# Mutational analysis of a minibinder against a DUF58 domain-containing protein

The target is a DUF58 domain-containing protein from Paenibacillaceae.

Target sequence: MSLHGALLIAAAAAAGQGLLFSRFNLRRLTYERRWSTRTCYPGEEIELVESIENRKALPVPWLRLESLLHGSLQFRRQFNLQVSGGEHYQNHRSFFSLMPFTRIIRRHKVVPLKRGCYRLSSASLTAGDVLGLLHTTRQLELGAELLVYPEPLPAGALDRPGQHFQGDLTVRRWMIDDPFLTAGTREYQAGDPLRRVNWMASARTGSLQVHRHEYTAERRLMVYLNVEDHEGMWDQVNRPQLIEWGISAAAELFRQAAEAGMEAGFGSNAGSVDSPKTPTRTGLQGGAGQHEALLDTLARLVLELSIPFDAFLEEEADRLQDGPRLDILLITAFVSAKMAGPLDRLRSQGHTVDLLTIPSEEDVSL

Starting binder sequence: DDYDDDYEYVGILSGEDGDYEVYVNKNEDDYLENFRKIYLKLFKKAVKKGMSQKDLYIFSISYLFLLFFYLIKKFLRR

In silico complex, binder last:
Amino acid sequence: MSLHGALLIAAAAAAGQGLLFSRFNLRRLTYERRWSTRTCYPGEEIELVESIENRKALPVPWLRLESLLHGSLQFRRQFNLQVSGGEHYQNHRSFFSLMPFTRIIRRHKVVPLKRGCYRLSSASLTAGDVLGLLHTTRQLELGAELLVYPEPLPAGALDRPGQHFQGDLTVRRWMIDDPFLTAGTREYQAGDPLRRVNWMASARTGSLQVHRHEYTAERRLMVYLNVEDHEGMWDQVNRPQLIEWGISAAAELFRQAAEAGMEAGFGSNAGSVDSPKTPTRTGLQGGAGQHEALLDTLARLVLELSIPFDAFLEEEADRLQDGPRLDILLITAFVSAKMAGPLDRLRSQGHTVDLLTIPSEEDVSL
Amino acid sequence: DDYDDDYEYVGILSGEDGDYEVYVNKNEDDYLENFRKIYLKLFKKAVKKGMSQKDLYIFSISYLFLLFFYLIKKFLRR
Repeated sequence: MSLHGALLIAAAAAAGQGLLFSRFNLRRLTYERRWSTRTCYPGEEIELVESIENRKALPVPWLRLESLLHGSLQFRRQFNLQVSGGEHYQNHRSFFSLMPFTRIIRRHKVVPLKRGCYRLSSASLTAGDVLGLLHTTRQLELGAELLVYPEPLPAGALDRPGQHFQGDLTVRRWMIDDPFLTAGTREYQAGDPLRRVNWMASARTGSLQVHRHEYTAERRLMVYLNVEDHEGMWDQVNRPQLIEWGISAAAELFRQAAEAGMEAGFGSNAGSVDSPKTPTRTGLQGGAGQHEALLDTLARLVLELSIPFDAFLEEEADRLQDGPRLDILLITAFVSAKMAGPLDRLRSQGHTVDLLTIPSEEDVSL
Repeated sequence: DDYDDDYEYVGILSGEDGDYEVYVNKNEDDYLENFRKIYLKLFKKAVKKGMSQKDLYIFSISYLFLLFFYLIKKFLRR
């Protein structure tokens, strides 16, 4: 065999294998990504689970995965950081080979550091041939979403009288009282659920006793959060730690409202991940499903101004004027003269309106 | 979620990015059943003896050579 003939055969073999893999490399190749949980709190360790599967008889000799993740997600490895839109991102890059009909699963330990809604927008999957001559790339749209709930406030952060609350605060009263302890007990009556029986009191008195829950007033909590950290805010939150404290305060209030059996709802002039230029609103409902929905809503908030808070309150006054009486709590870093009109309207409609002022910057380290 | 129980756990591969769990499909729908059985046995042994992710690239090349010669041998026996 001549040297020229040998070189032609080698070139044909190299081209042939290159064409084979470029045609088939990404066929029947799947990549999936999921979080180990749907929700978590900041500082909790969770897993990002990746699954790559080759469903064909042809091996994938060389495969590269590239993806971009938010910088507030703490991994055990150090990654290259990128900045986009004032946010830090990390570029994850992995290489591997896949045998025929093989699935590979890898689990990354992750600690989210900040509240938010973290989505993977895309990832790119590049496969090469044995010799590295030809590459094929596929973009993947990934739907993995993680909700990181607001950081819990320290115990008792909302319990200090007069520090944060103003006015005649109906909300503050129920926050510190257990309805069952306040109401005492009464004799069992037909129709009382057995789960409400106070067995200690029943044993002491010699007759069935039930917890006496005071249901004399409809208790409906509406929490409104002002995303503005100062009066005259144009477009950017300058002190996000203040607003994050307000979000954590709302979460604590919703926890207490759920324990008290109250209906609760949320509104804000902050947008959400899906609608950053539109005010955020939830329904007013009770129960564990509503509590979860409220926390999900708080996780999805973005610190972007949709409309000024006074305008938001005017919209709420219009929306609520024919509705049931609410206990309204405003969470705000400041009070402006522009808010007086809408607050007076809400009070004239029969609502209780209280203010929770966000503490100074040194007290809101979140 | 329903994980597909068509897959068999084989072992762990080490790589630069961390460890990978390896699974192999128990169900085969090809004319290469005898070749795959022999190859799967070799692959399982290699993983258990401490195959790395880098070694898997070399193993994939070996698979291609063995498959090529198997097909040629099968063709010539006709």

Nothing here has been measured in the laboratory; all structures and effects on binding are computed predictions.

## Y39E

When Y39E is put into the starting binder, predicted affinity for the target rises. Tyr39, in the binder's first helix, rests against target Met99, whereas Glu39 makes no lasting contact with the target. Elsewhere, binder Tyr3 and Tyr31 gain contacts with target Ile105 and Ala57, respectively, and binder Ser60 eases away from target Pro59. The benefit may therefore be indirect, since the local contacts do not explain it. This design becomes the template, the best so far and the basis for further mutation.

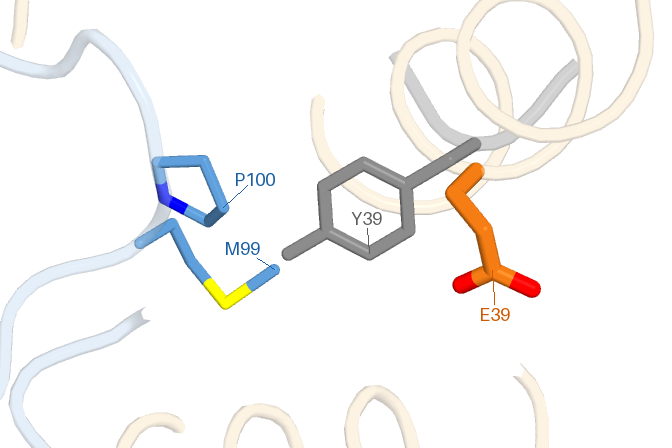
The Y39E site, with the old side chain in gray, the new one in orange, and target Met99 and Pro100 in blue. Dashes in these pictures mark polar contacts in a single prediction; only those that persist from model to model count as bonds in the text.

## Y63I

The Y63I design is predicted to bind the target worse than the template. Tyr63, in the binder's second helix, spans target Pro59, Met99 and Pro100, while isoleucine reaches only Met99. Aromatic rings stack well against proline, and a shorter, branched side chain probably cannot cover the same surface. Binder Glu39 picks up a contact with target Pro100, but binder Tyr3 loses target Ile105. The template keeps Tyr63.

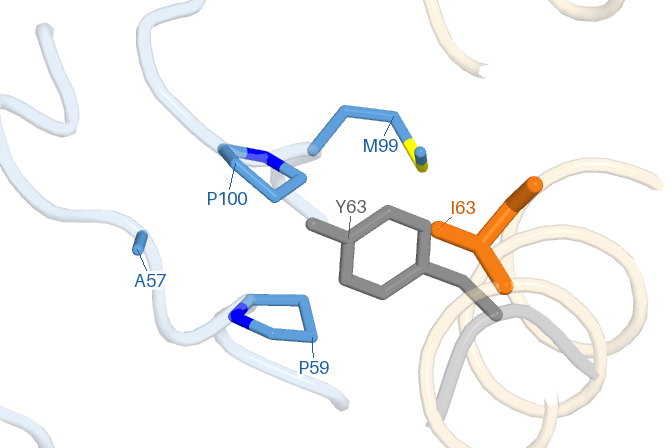
Y63I beside target Ala57, Pro59, Met99 and Pro100.

## F43K

In terms of predicted binding, the F43K design is severely impaired. Phe43, in the binder's first helix, lies against target Met99, a favorable pairing of an aromatic ring with a sulfur-containing side chain. The lysine design cannot be placed reliably on the target, so its contacts are unknown. A plausible cause is the introduction of a charge where nonpolar packing is needed. The mutation is discarded.

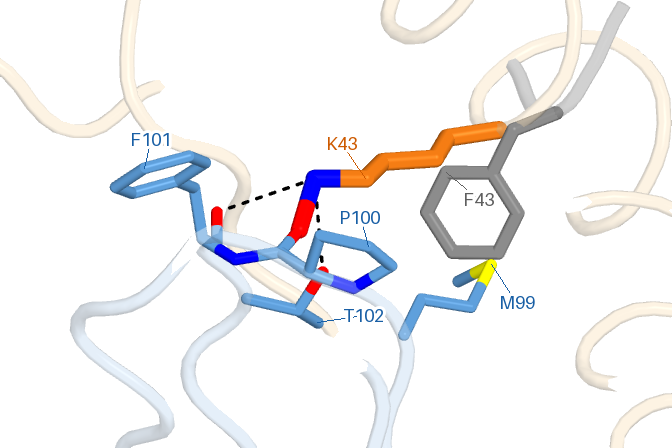
F43K with target Met99, Pro100, Phe101 and Thr102.

## D17N+Q53K

The modelled complex between the target and the D17N+Q53K design is much weaker than that of the template. Asp17, in a binder loop, touches target Ser94 and forms a salt bridge with target Arg106. Gln53, in the binder's second helix, contacts target Phe96 and hydrogen-bonds to the backbone of target Ser97.

No trustworthy binding arrangement emerges for the double mutant. Asparagine lacks the charge for a salt bridge, and lysine adds positive charge toward an arginine-rich surface, so either could be responsible. Neither is carried forward.

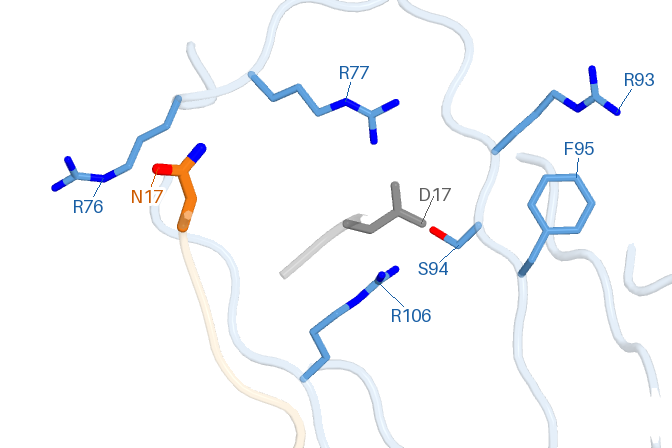
D17N, with the design overlaid on the template's pose, near target residues including Arg93, Ser94, Phe95 and Arg106.

## L56E

If L56E is introduced into the binder, binding is expected to weaken sharply. Leu56, in the binder's second helix, sits against target Ser97 and Met99, and glutamate retains only the Ser97 contact. The likely penalty is that a carboxylate must give up some of its surrounding water to occupy a site suited to hydrocarbon. Leu56 stays.

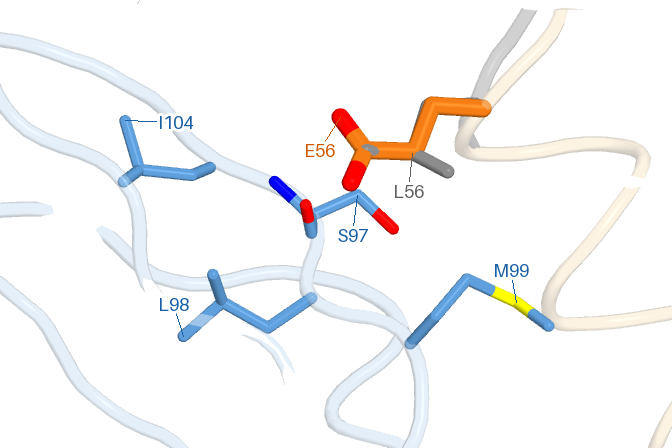
L56E among target Ser97, Leu98, Met99 and Ile104.

## S60T

Introduced into the template, S60T is a predicted improvement for binding. Ser60, in the binder's second helix, only grazes target Pro59, Pro61 and Met99, whereas threonine settles against target Ser97. Its extra methyl group may fill a small gap while the hydroxyl is preserved.

Nearby, binder Gln53 exchanges its contact with target Phe96 for a hydrogen bond to the backbone of target Phe95, and binder Tyr57 loses its hydrogen bond to the backbone of target Val130. Binder Leu56 also loses target Met99, which suggests that L56E suffers more from its charge than from that missing contact. The S60T design becomes the template.

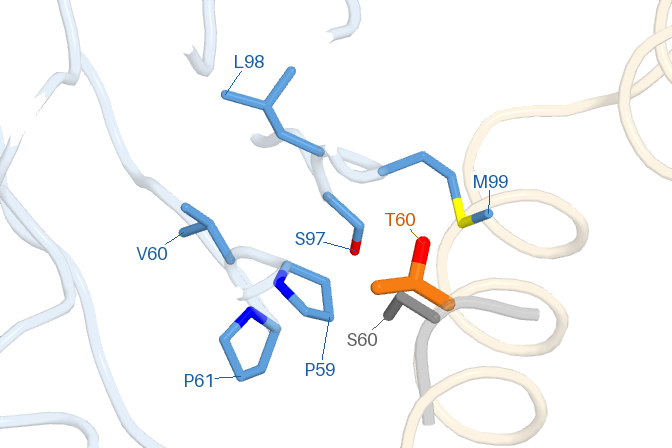
S60T with target Pro59 to Pro61 and Ser97 to Met99.

## E28I

When E28I is placed in the binder, computed affinity falls. Glutamate and isoleucine at this loop position both touch target Phe101. Binder Leu32 gains contacts with target Ala57 and Phe101, and binder Asp2 forms a salt bridge with target Arg107, while binder Glu21 and Tyr31 lose their packing against target Ile105 and Ala57, respectively. These exchanges do not clearly explain the decline. The template is unchanged.

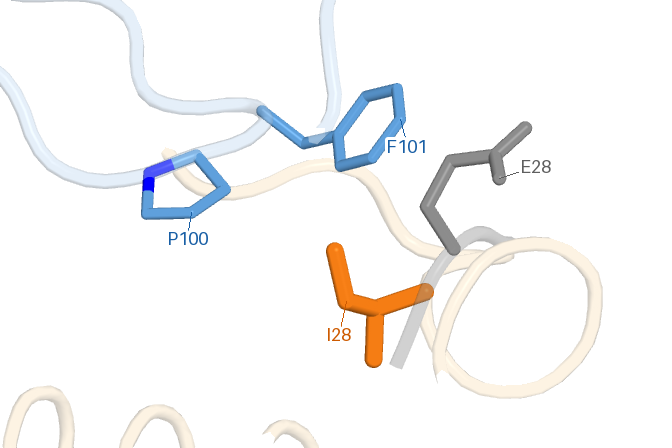
E28I next to target Pro100 and Phe101.

## F43V+Y63R

For the F43V+Y63R design, the prediction is far worse binding. In the template, binder Phe43 contacts target Met99 and Thr102, and binder Tyr63 covers target Pro59, Met99 and Pro100. With an aromatic ring removed from each helix, the binder has no dependable placement. The result agrees with the earlier losses at both positions, although the share of each mutation cannot be determined. Both rings are retained.

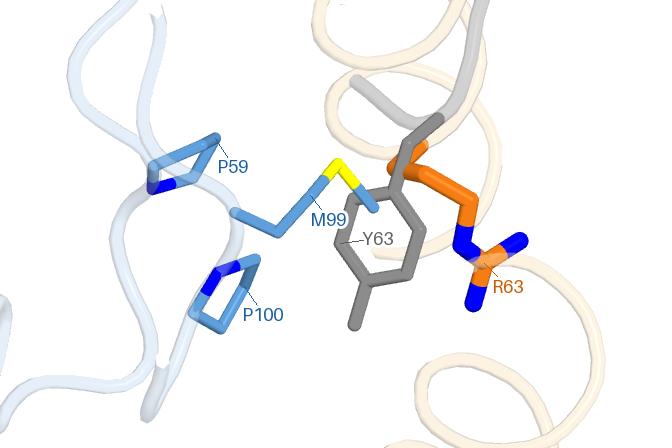
Y63R facing target Pro59, Met99 and Pro100.

## D4S

As far as modelled binding is concerned, the D4S design is essentially unchanged. Aspartate and serine at this binder loop position each make only glancing contact with target Arg103. The opposite charges in the template apparently pair too loosely to matter, and the mutation is not adopted.

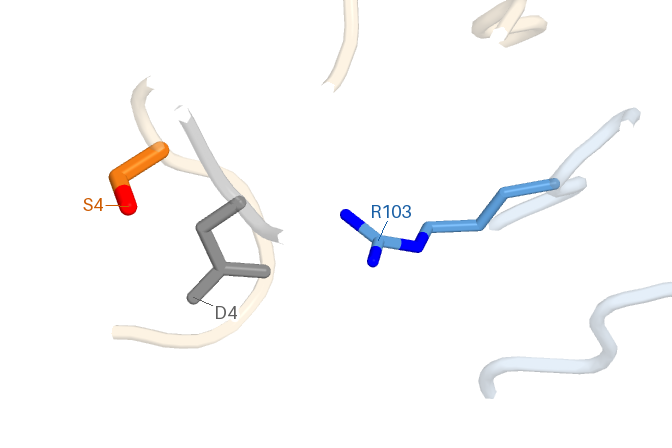
D4S near target Arg103.

## E28A+R36E

The complex with the E28A+R36E design is predicted to be tighter than that with the template. In the binder loop, Ala28 preserves the contact with target Phe101. In the first helix, binder Arg36 hydrogen-bonds to the backbone of target Pro100, whereas Glu36 merely brushes target Ala57. Binder Leu32 gains contacts with target Ala57 and Phe101, while binder Glu21, Tyr31 and Tyr57 lose some packing.

The same Leu32 contacts appear with E28I, so they alone cannot account for the gain. Reversing the charge at position 36 may suit the target's basic surface, and alanine may fit the loop better, but neither mutation is tested alone. Both enter the template.

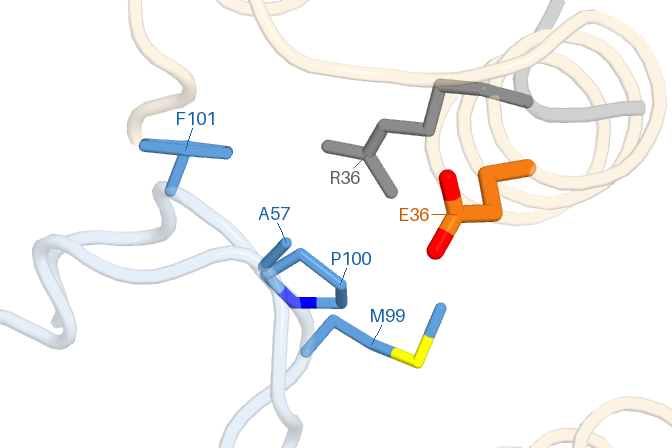
R36E with target Ala57, Met99, Pro100 and Phe101.

## E21S

If E21S is introduced, binding is expected to stay about the same. Glu21, in the binder's second strand, forms a backbone-to-backbone hydrogen bond with target Ile105 and a salt bridge with target Arg107. Serine keeps the backbone bond but loses the arginine contact. Strand pairing thus seems to matter more here than the salt bridge, perhaps because water competes for the charged groups. The template retains Glu21.

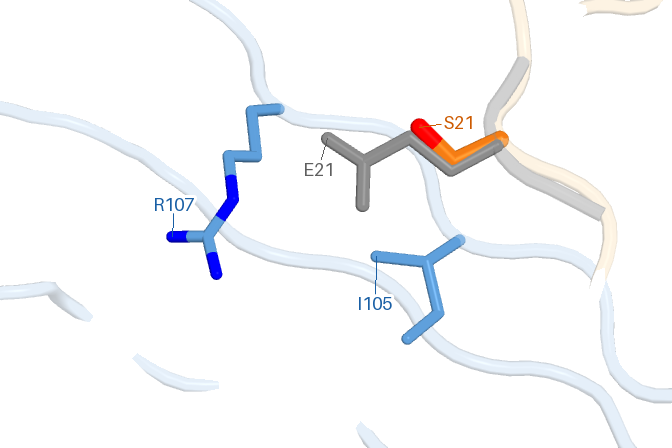
E21S alongside target Ile105 and Arg107.

## E36I

In this binder, E36I is a setback for predicted binding. Where binder Glu36 hardly reaches target Ala57, isoleucine packs against both Ala57 and Phe101. Binder Leu32, however, loses those same partners, and contacts shift elsewhere in both directions. Isoleucine may simply displace existing packing while removing a useful negative charge. Glu36 is kept.

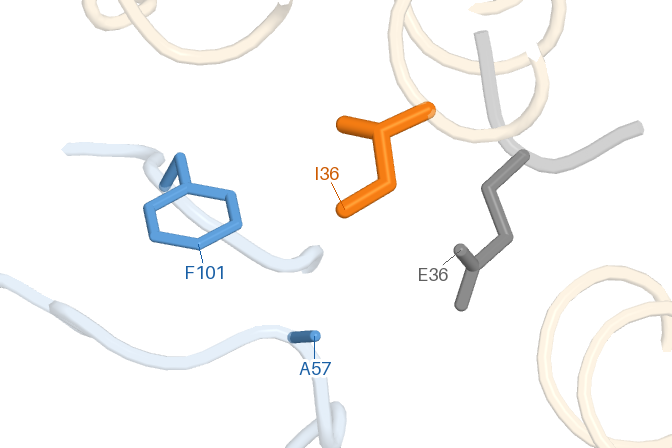
E36I beside target Ala57 and Phe101.

## Y7F+E36N

When Y7F+E36N is put into the binder, predicted affinity drops. Phe7, in the binder's first strand, still lies against target Glu53 and Arg103 but lacks the hydroxyl through which tyrosine can hydrogen-bond to Glu53. Binder Asn36 has no persistent target contact. Binder Tyr3 and Tyr57 gain packing, while binder Phe43, Phe59 and Ile61 lose some. Either the missing hydrogen bond or the missing charge could contribute, and neither mutation is adopted.

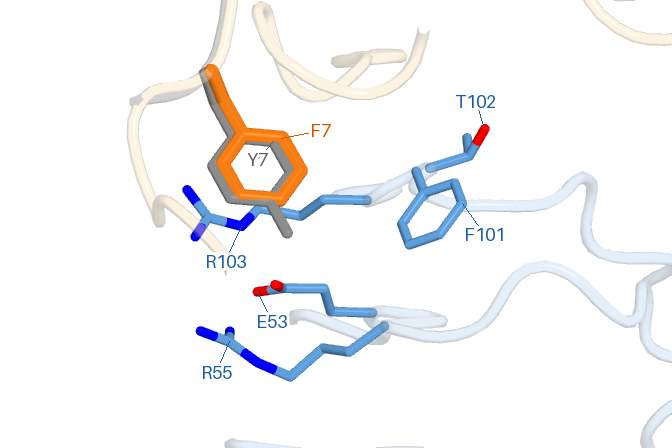
Y7F with target Glu53, Arg55 and Phe101 to Arg103.

## The final design and the target's preferences

The best design is E28A+R36E+Y39E+S60T, which has a confidently modelled interface and is predicted to bind far better than the starting binder.

Final sequence: DDYDDDYEYVGILSGEDGDYEVYVNKNADDYLENFEKIELKLFKKAVKKGMSQKDLYIFTISYLFLLFFYLIKKFLRR

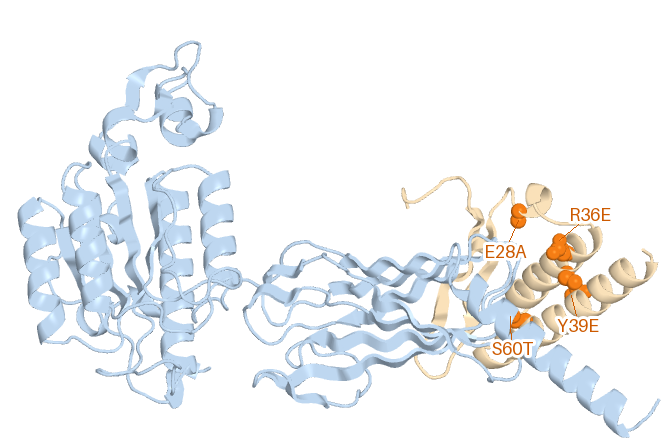
The whole final complex, with the target in pale blue, the binder in pale orange, and side chains that differ from the start as orange spheres.

The predictions favor a binder that covers the nonpolar patch around target Pro59, Met99 and Pro100 with aromatic rings at positions 43 and 63, leucine at 56 and threonine at 60. Binder Phe59, Ile61 and Leu64 extend this surface, although they are untested. Alongside it, binder residues 21, 23 and 25 pair through their backbones with target Ile105, Arg103 and Phe101, and position 21 tolerates serine. The polar contacts of binder Tyr7, Asp17 and Gln53 appear worth preserving, though the evidence comes only from double mutations.

At the edge of the interface, the predictions favor glutamate at binder position 39, and alanine at 28 together with glutamate at 36. They disfavor isoleucine at 28 or 36, even though it brings new contacts, and they weigh most heavily against replacing the nonpolar Phe43 or Leu56 with a charged side chain.